# Substitutions in a minibinder for a CGNR zinc finger protein

An aspartate on a target loop stood out in this site, offering a negative charge a short way from an alanine-rich helix. The target was a zinc finger CGNR domain-containing protein from Stappiaceae, possibly a single domain of it, and the binder was a 63-residue design with two helices. All structures and effects described here were predicted by a model, not measured, and real binding may differ.

Target sequence: MWAEENFIAGHPALDFLNTVSDVGKSRAENRLQSPADLAAWIAACGAANRFPVDRSPTGKDVQDVVRFREATYEALCARLGSTEKSVSAYKALEAYLRTALLRASLDLAETPAVWTVSQDARFCFTDSFVLLVHDLLQSPELHRLRQCERCTWFFLNTGRGRGRRWCNMATCGNRAKVEAHRQRSRQSLNDQ

Starting binder: NFKFDLIYPVYQIYRAIMAPLNRQARRLERSGKDPRLYDRVRSIMRSVKRIYNRIKAFLRRMR

In silico complex, binder last:
Amino acid sequence: MWAEENFIAGHPALDFLNTVSDVGKSRAENRLQSPADLAAWIAACGAANRFPVDRSPTGKDVQDVVRFREATYEALCARLGSTEKSVSAYKALEAYLRTALLRASLDLAETPAVWTVSQDARFCFTDSFVLLVHDLLQSPELHRLRQCERCTWFFLNTGRGRGRRWCNMATCGNRAKVEAHRQRSRQSLNDQ
Amino acid sequence: NFKFDLIYPVYQIYRAIMAPLNRQARRLERSGKDPRLYDRVRSIMRSVKRIYNRIKAFLRRMR
Repeated sequence: MWAEENFIAGHPALDFLNTVSDVGKSRAENRLQSPADLAAWIAACGAANRFPVDRSPTGKDVQDVVRFREATYEALCARLGSTEKSVSAYKALEAYLRTALLRASLDLAETPAVWTVSQDARFCFTDSFVLLVHDLLQSPELHRLRQCERCTWFFLNTGRGRGRRWCNMATCGNRAKVEAHRQRSRQSLNDQ
Repeated sequence: NFKFDLIYPVYQIYRAIMAPLNRQARRLERSGKDPRLYDRVRSIMRSVKRIYNRIKAFLRRMR
């Protein structure tokens, strides 16, 4: 189900935000539909050690995780100026962070010290994603956050020159090149 | 995809090792009776996490 091109954003929190179709500006085509989809994503994401190990996700976990994903998406769109800055979007994300940290325990035996999620808790999968997003928000890499010019996906800009414009050259990059070629052809015909 | 064909089995092995260790750690924490064993179990869990992370890093380098 998941492939290498699903994990190209530069941070697993952004790969999580990109669990929707990369076609157009819609978030309607959700790819986290089942507990199996979520479990497979966790296995592939590169941060699986940050998730519960003695519990499998349920359908309610998936619903809660997707709701959090979209709340985070709205807040990051507002941060990037893609939508009007919204106190309510920022407050919704902050509420998730406060709630997850309230339920978490600080493990001082780790270096760096980490917040750990109780595997007994009803919201342990959602809280794991919230803490993963927290990691991104605390990182200086956040200044490199960009959104694809063609779809809704986010990524960390690591390119040189004008910087990275697309989530992936093999998909949105190619789609943009094909559309630009077609537009030039239409303009040539119209200018005749 | 070769690397994703291996990632899921490796993750399942990781869970199979970690789940009983985590349950043991929770029992020891609740009882409070053997803090040295608790610390040993937690140390083993950290080592398993490190090994798993090394395997993931290796698999990510494969094309």

Each variant was built from, and compared with, the parent sequence, meaning the best design up to that point.

## Variant 1: R15K

Binder R15, on helix 1, hydrogen-bonded to target S56 and the backbone of V53. The predicted interaction was essentially undisturbed by R15K, and the parent was kept. Lysine rested against V53 without those hydrogen bonds, suggesting that they were dispensable here.

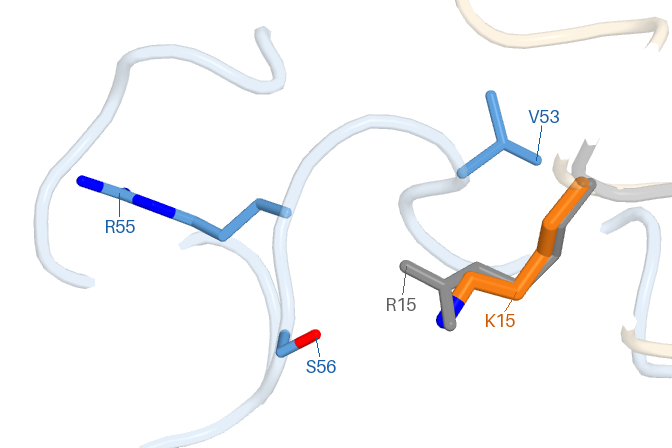
R15K, with the old side chain in gray, the new one in orange, and target V53, R55 and S56 in blue. Only one of the repeated predictions is pictured each time, with dashes for its possible hydrogen bonds; the discussion ignores those that don't recur across predictions.

## Variant 2: Y11F/A19I

Binder Y11 lay against target I42, A43 and A48, and binder A19 against target D54. Swapping in Y11F/A19I gave a weaker predicted binder, which was dropped. The model could not place it reliably, and the lost hydroxyl could not be separated from the added bulk as a cause.

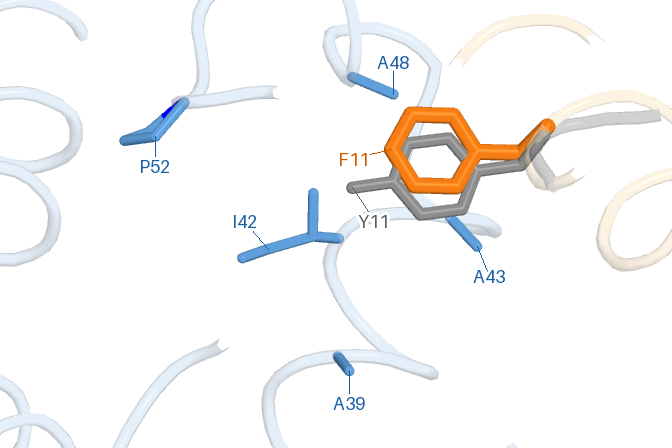
Y11F, overlaid on the parent's pose, near target A39, I42, A43, A48 and P52.

## Variant 3: F4P/R15K

Binder F4 touched target A3, E4, F7 and A44, while binder R15 bonded to target V53 and S56. F4P/R15K was predicted to reduce affinity and was discarded. No reliable pose emerged. Since R15K alone had been tolerated, the likely cause was proline, which removed an aromatic ring and may have disturbed the helix.

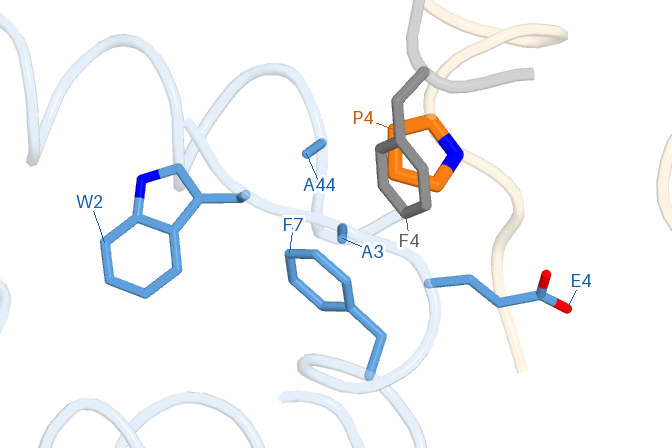
F4P beside target W2, A3, E4, F7 and A44.

## Variant 4: R26Y

Binder R26 formed salt bridges with target D54 and D120. With R26Y, the modelled binder held the target less firmly, so arginine stayed. The pose was uncertain, but losing a positive charge beside these carboxylates was a plausible cause.

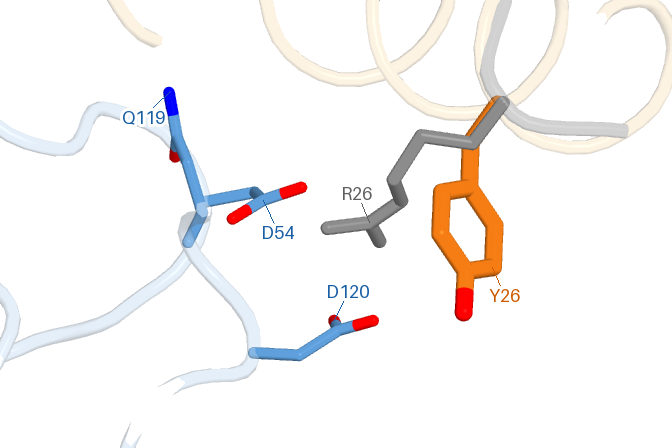
R26Y, overlaid on the parent's pose, near target D54, Q119 and D120.

## Variant 5: F4Y/D5E

Binder F4 sat among target A3, E4, F7 and A44, whereas binder D5 had no consistent partner on the target. Due to F4Y/D5E, the predicted interaction was reinforced, and this variant became the parent sequence. Neither new residue engaged the target steadily in this model, although binder K56 gained a hydrogen bond to the backbone of target C45. The local contacts did not explain the gain, and neither substitution could be credited alone.

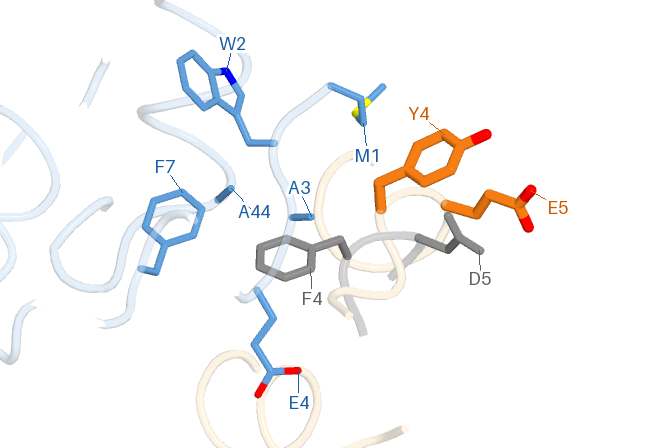
F4Y/D5E near target M1, W2, A3, E4, F7 and A44.

## Variant 6: K49R

Binder K49, on helix 2, only grazed target N49. With K49R swapped in, the design ended up a weaker predicted binder and was set aside. Arginine leaned on N49 and binder Y11 gained contact with target I42, but the bond from binder K56 to target C45 disappeared. That loss may have outweighed the added packing.

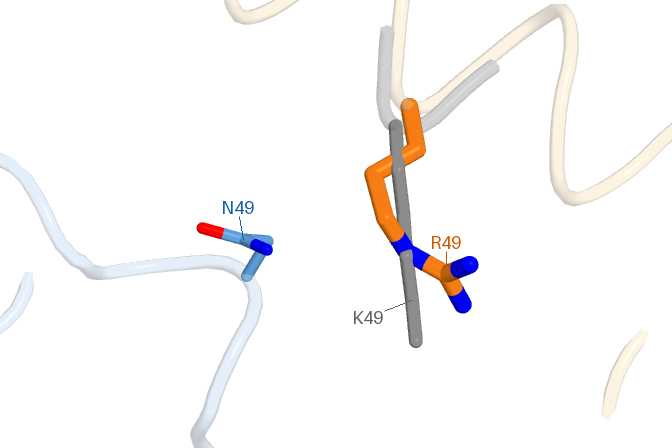
K49R beside target N49.

## Variant 7: R23K

Binder R23 made only marginal contact with target D54. R23K was an affinity-reducing change in the model and was not kept. Lysine settled against D54, while binder N22 lost contact with target Q119 and binder K56 lost its bond to target C45. Preserving the charge was apparently not enough.

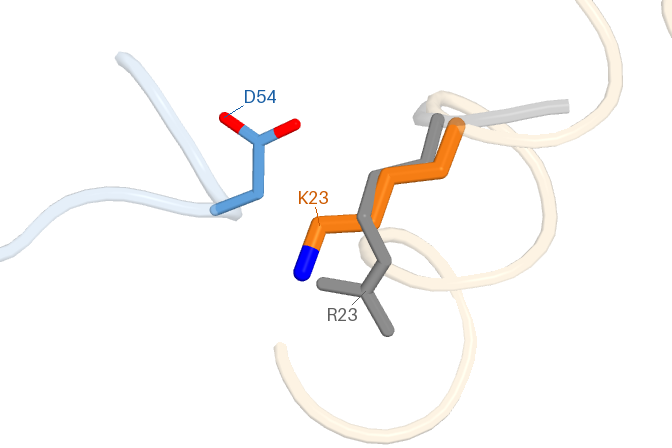
R23K beside target D54.

## Variant 8: K56H

Binder K56 hydrogen-bonded to the backbone of target A43 and C45. With K56H, the binder was predicted to hold the target more firmly, and the substitution was carried forward. Histidine lay against target A44 and G46 and bonded to the G46 backbone, while binder I7 and Y11 gained contacts with target A43 and I42, respectively. A compact polar ring probably suited this patch, where small residues left the backbone accessible.

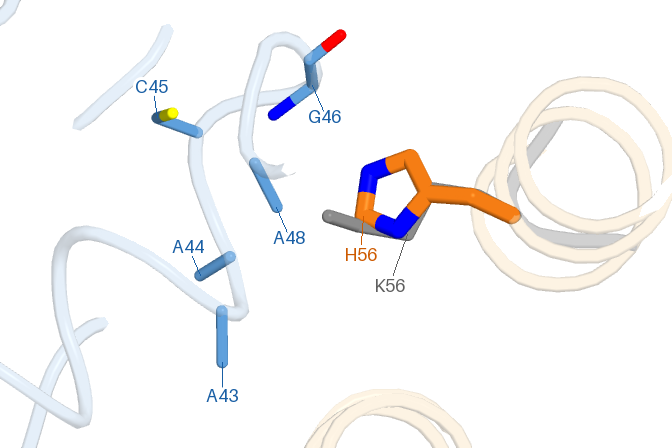
K56H near target A43, A44, C45, G46 and A48.

## Variant 9: K49R

In the parent carrying H56, binder K49 rested on target N49. This time K49R left the computed interaction about the same, and lysine was retained. Arginine kept the N49 contact and added a salt bridge to target E110. Such bridges often contribute little because charged groups must shed water to pair, which may explain the lack of benefit.

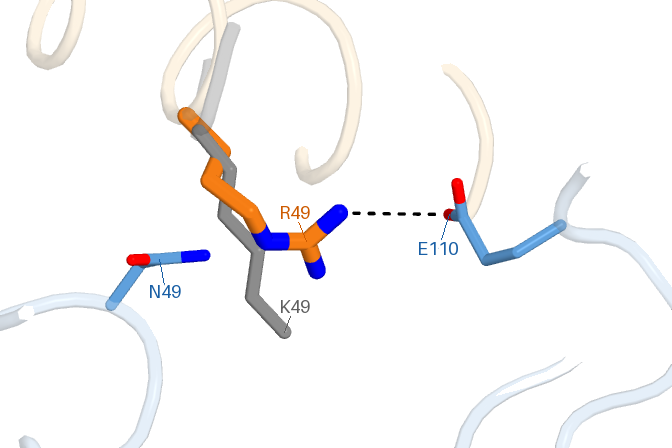
K49R near target N49 and E110.

## Variant 10: Y11F

Binder Y11 covered target I42, A43 and A48. Swapping in Y11F alone produced a weaker predicted binder, so tyrosine stayed. Phenylalanine kept A43 and A48 but lost I42, and binder I7 lost A43. The hydroxyl seemed to improve reach or fit, even without an identified hydrogen bond.

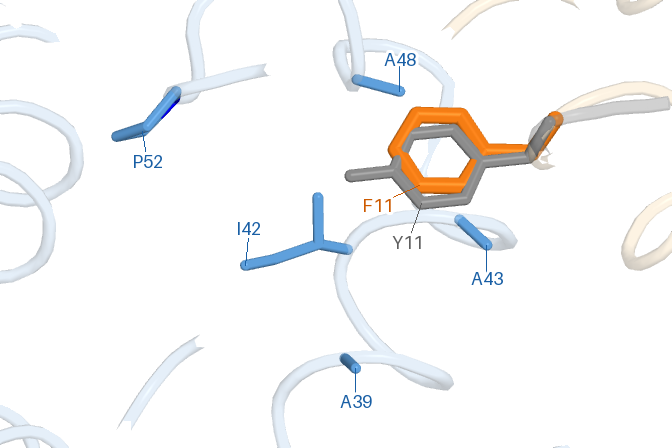
Y11F among target A39, I42, A43, A48 and P52.

## Variant 11: N22Y

Binder N22 hydrogen-bonded to target D54 and touched Q119. For the modelled complex, N22Y was an affinity-enhancing change, and it entered the parent sequence. Tyrosine contacted both residues and bonded to the Q119 backbone, while binder R23 gained packing and a salt bridge with D54. The larger side chain probably spanned the two target loops better.

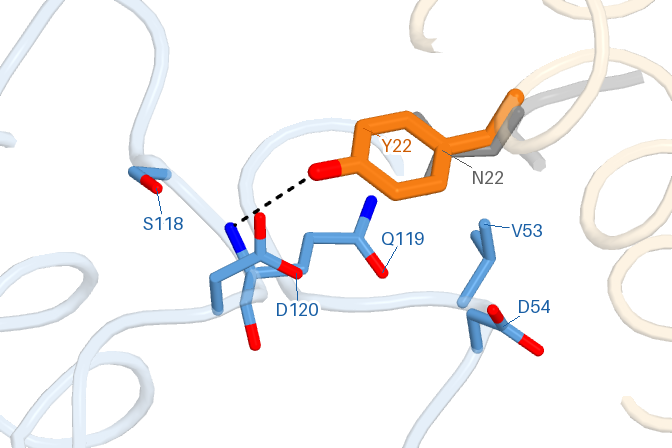
N22Y near target V53, D54, S118, Q119 and D120.

## Variant 12: P9A

Binder P9 lay within helix 1 and made no lasting contact with the target. With P9A, the modelled binder held the target more firmly, and alanine was adopted. It made no lasting contact either, so the benefit was presumably indirect. Alanine restored the backbone NH that proline lacks and may have steadied the helix carrying most of the interface.

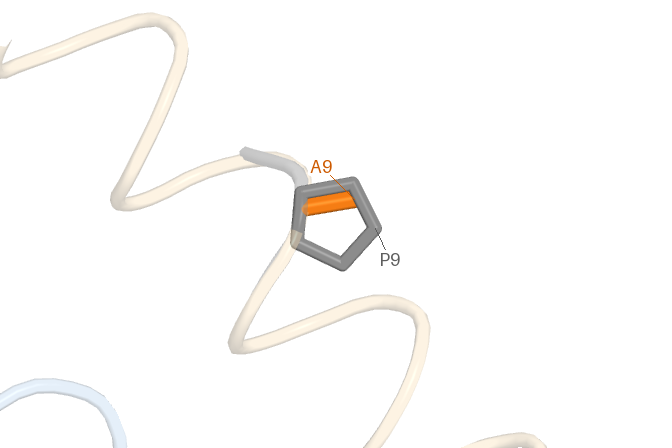
P9A, with no target residue close enough to be drawn.

## Variant 13: Y4E/R26H

By now binder Y4 nestled against target A3, E4, F7 and A44 and hydrogen-bonded to E4, while binder R26 paired with target D120. Due to Y4E/R26H, the predicted interaction was undermined, and the parent stood. The new glutamate touched only A3, and histidine replaced the D120 salt bridge with a hydrogen bond. Binder I7, Y8 and Y22 also lost contacts. Either substitution, or both, could have been responsible.

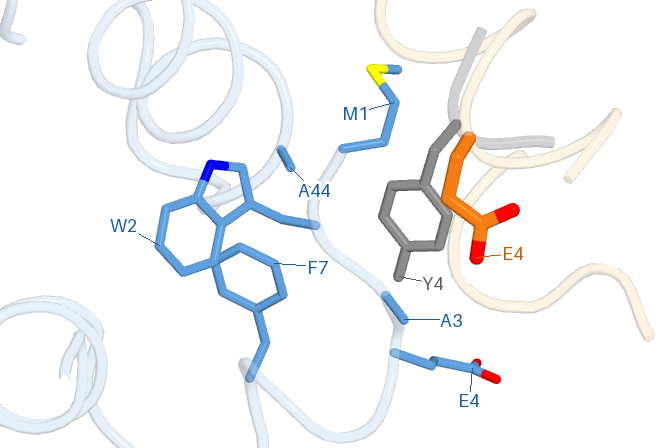
Y4E near target M1, W2, A3, E4, F7 and A44.

## Variant 14: A19K

Binder A19 abutted target D54. With A19K swapped in, the design was expected to bind much like the parent, which was retained. Lysine still touched D54. Binder R26 gained a salt bridge to D54 and binder H56 a bond to the target A44 backbone, but binder I7 and R15 lost their links to target A43 and S56, respectively. These shifts may have cancelled out.

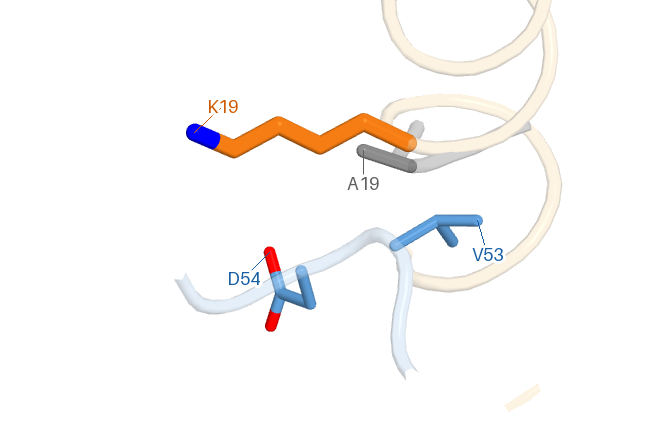
A19K beside target V53 and D54.

## Variant 15: R23E

Binder R23 lay against target D54 in a salt bridge. R23E was computed to reduce affinity and was rejected. Glutamate put a negative charge next to D54, and the likely repulsion was apparently not offset by a new contact between binder I7 and target A44.

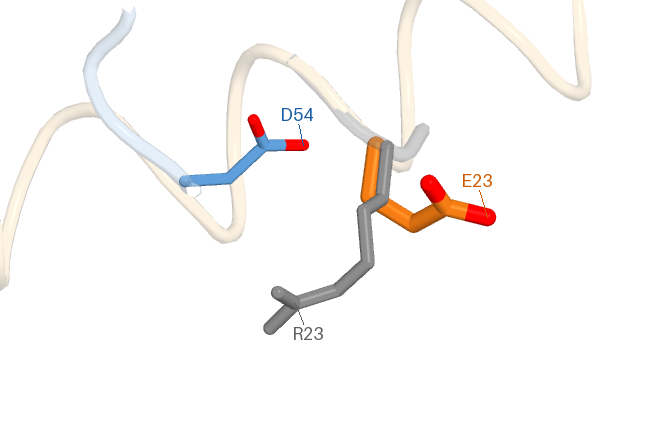
R23E beside target D54.

## Variant 16: M18P

Binder M18, in the middle of helix 1, made hydrophobic contact with target V53. With M18P, the binder was predicted to hold the target far less firmly, so methionine stayed. Proline had no stable target contact, and distant binder residues lost partners too: H56 lost target A44, and R60 lost target E4 and F7. A distorted helix could explain such widespread effects.

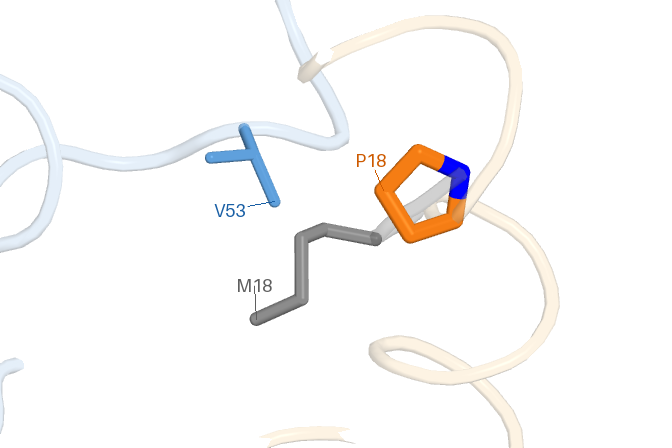
M18P beside target V53.

## Variant 17: Y4I

Binder Y4 contacted target A3, E4, F7 and A44, with a hydrogen bond to E4. Due to Y4I, the predicted interaction was severely undermined, and the variant was dropped. Isoleucine merely brushed target W2 and E4. Binder K3 and R46 gained some packing, but binder I7 and Y8 lost contacts and R60 lost its salt bridge to target E4. A short, branched side chain probably could not cover the surface that the ring had.

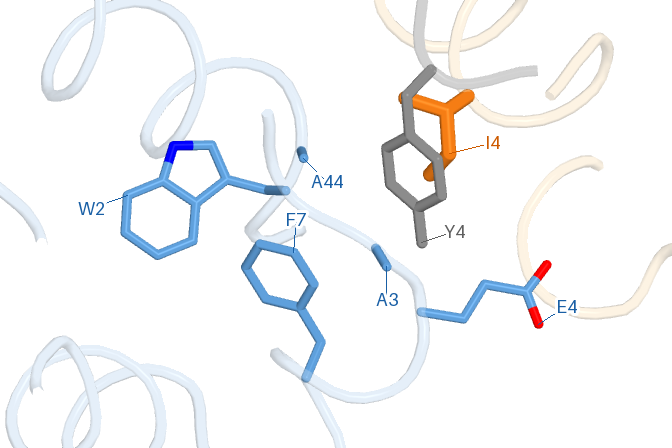
Y4I near target W2, A3, E4, F7 and A44.

## The resulting design

The best design carried F4Y/D5E/P9A/N22Y/K56H. It was predicted to bind far better than the starting design, and its interface was modelled with confidence.

Final binder: NFKYELIYAVYQIYRAIMAPLYRQARRLERSGKDPRLYDRVRSIMRSVKRIYNRIHAFLRRMR

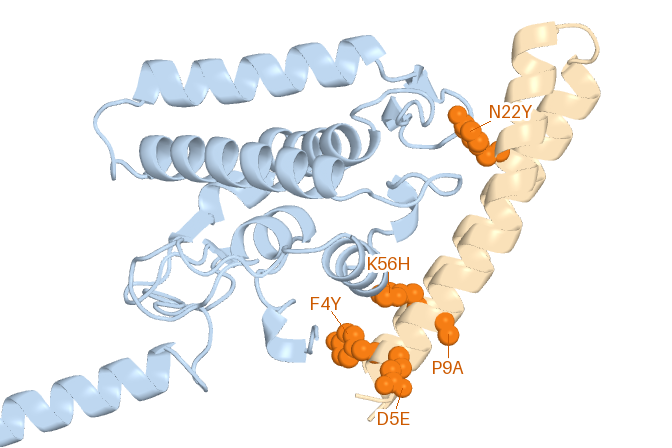
The final complex, with the target in pale blue, the binder in pale orange and the side chains that differ from the start as orange spheres.

## What this target wanted from a binder

The predictions favored aromatic residues along binder helix 1: tyrosine at position 4 against target A3, E4, F7 and A44, at 11 against I42, A43 and A48, and at 22 across D54 and Q119. Binder Y8 and Y14 added packing but were never varied, and binder M18 covered target V53. On helix 2, histidine was preferred over lysine at position 56, facing target A44 and G46.

Near the target's acidic loops, the model favored arginine at binder positions 23 and 26, opposite D54 and D120. Lysine at 15 or 19 was tolerated without gain, and arginine at 49 never helped.

The predictions argued against replacing the ring at binder position 4 with isoleucine, removing the hydroxyl at 11, placing lysine or glutamate at 23, or putting tyrosine at 26. They also disfavored proline in helix 1, even at a position with no steady contact with the target.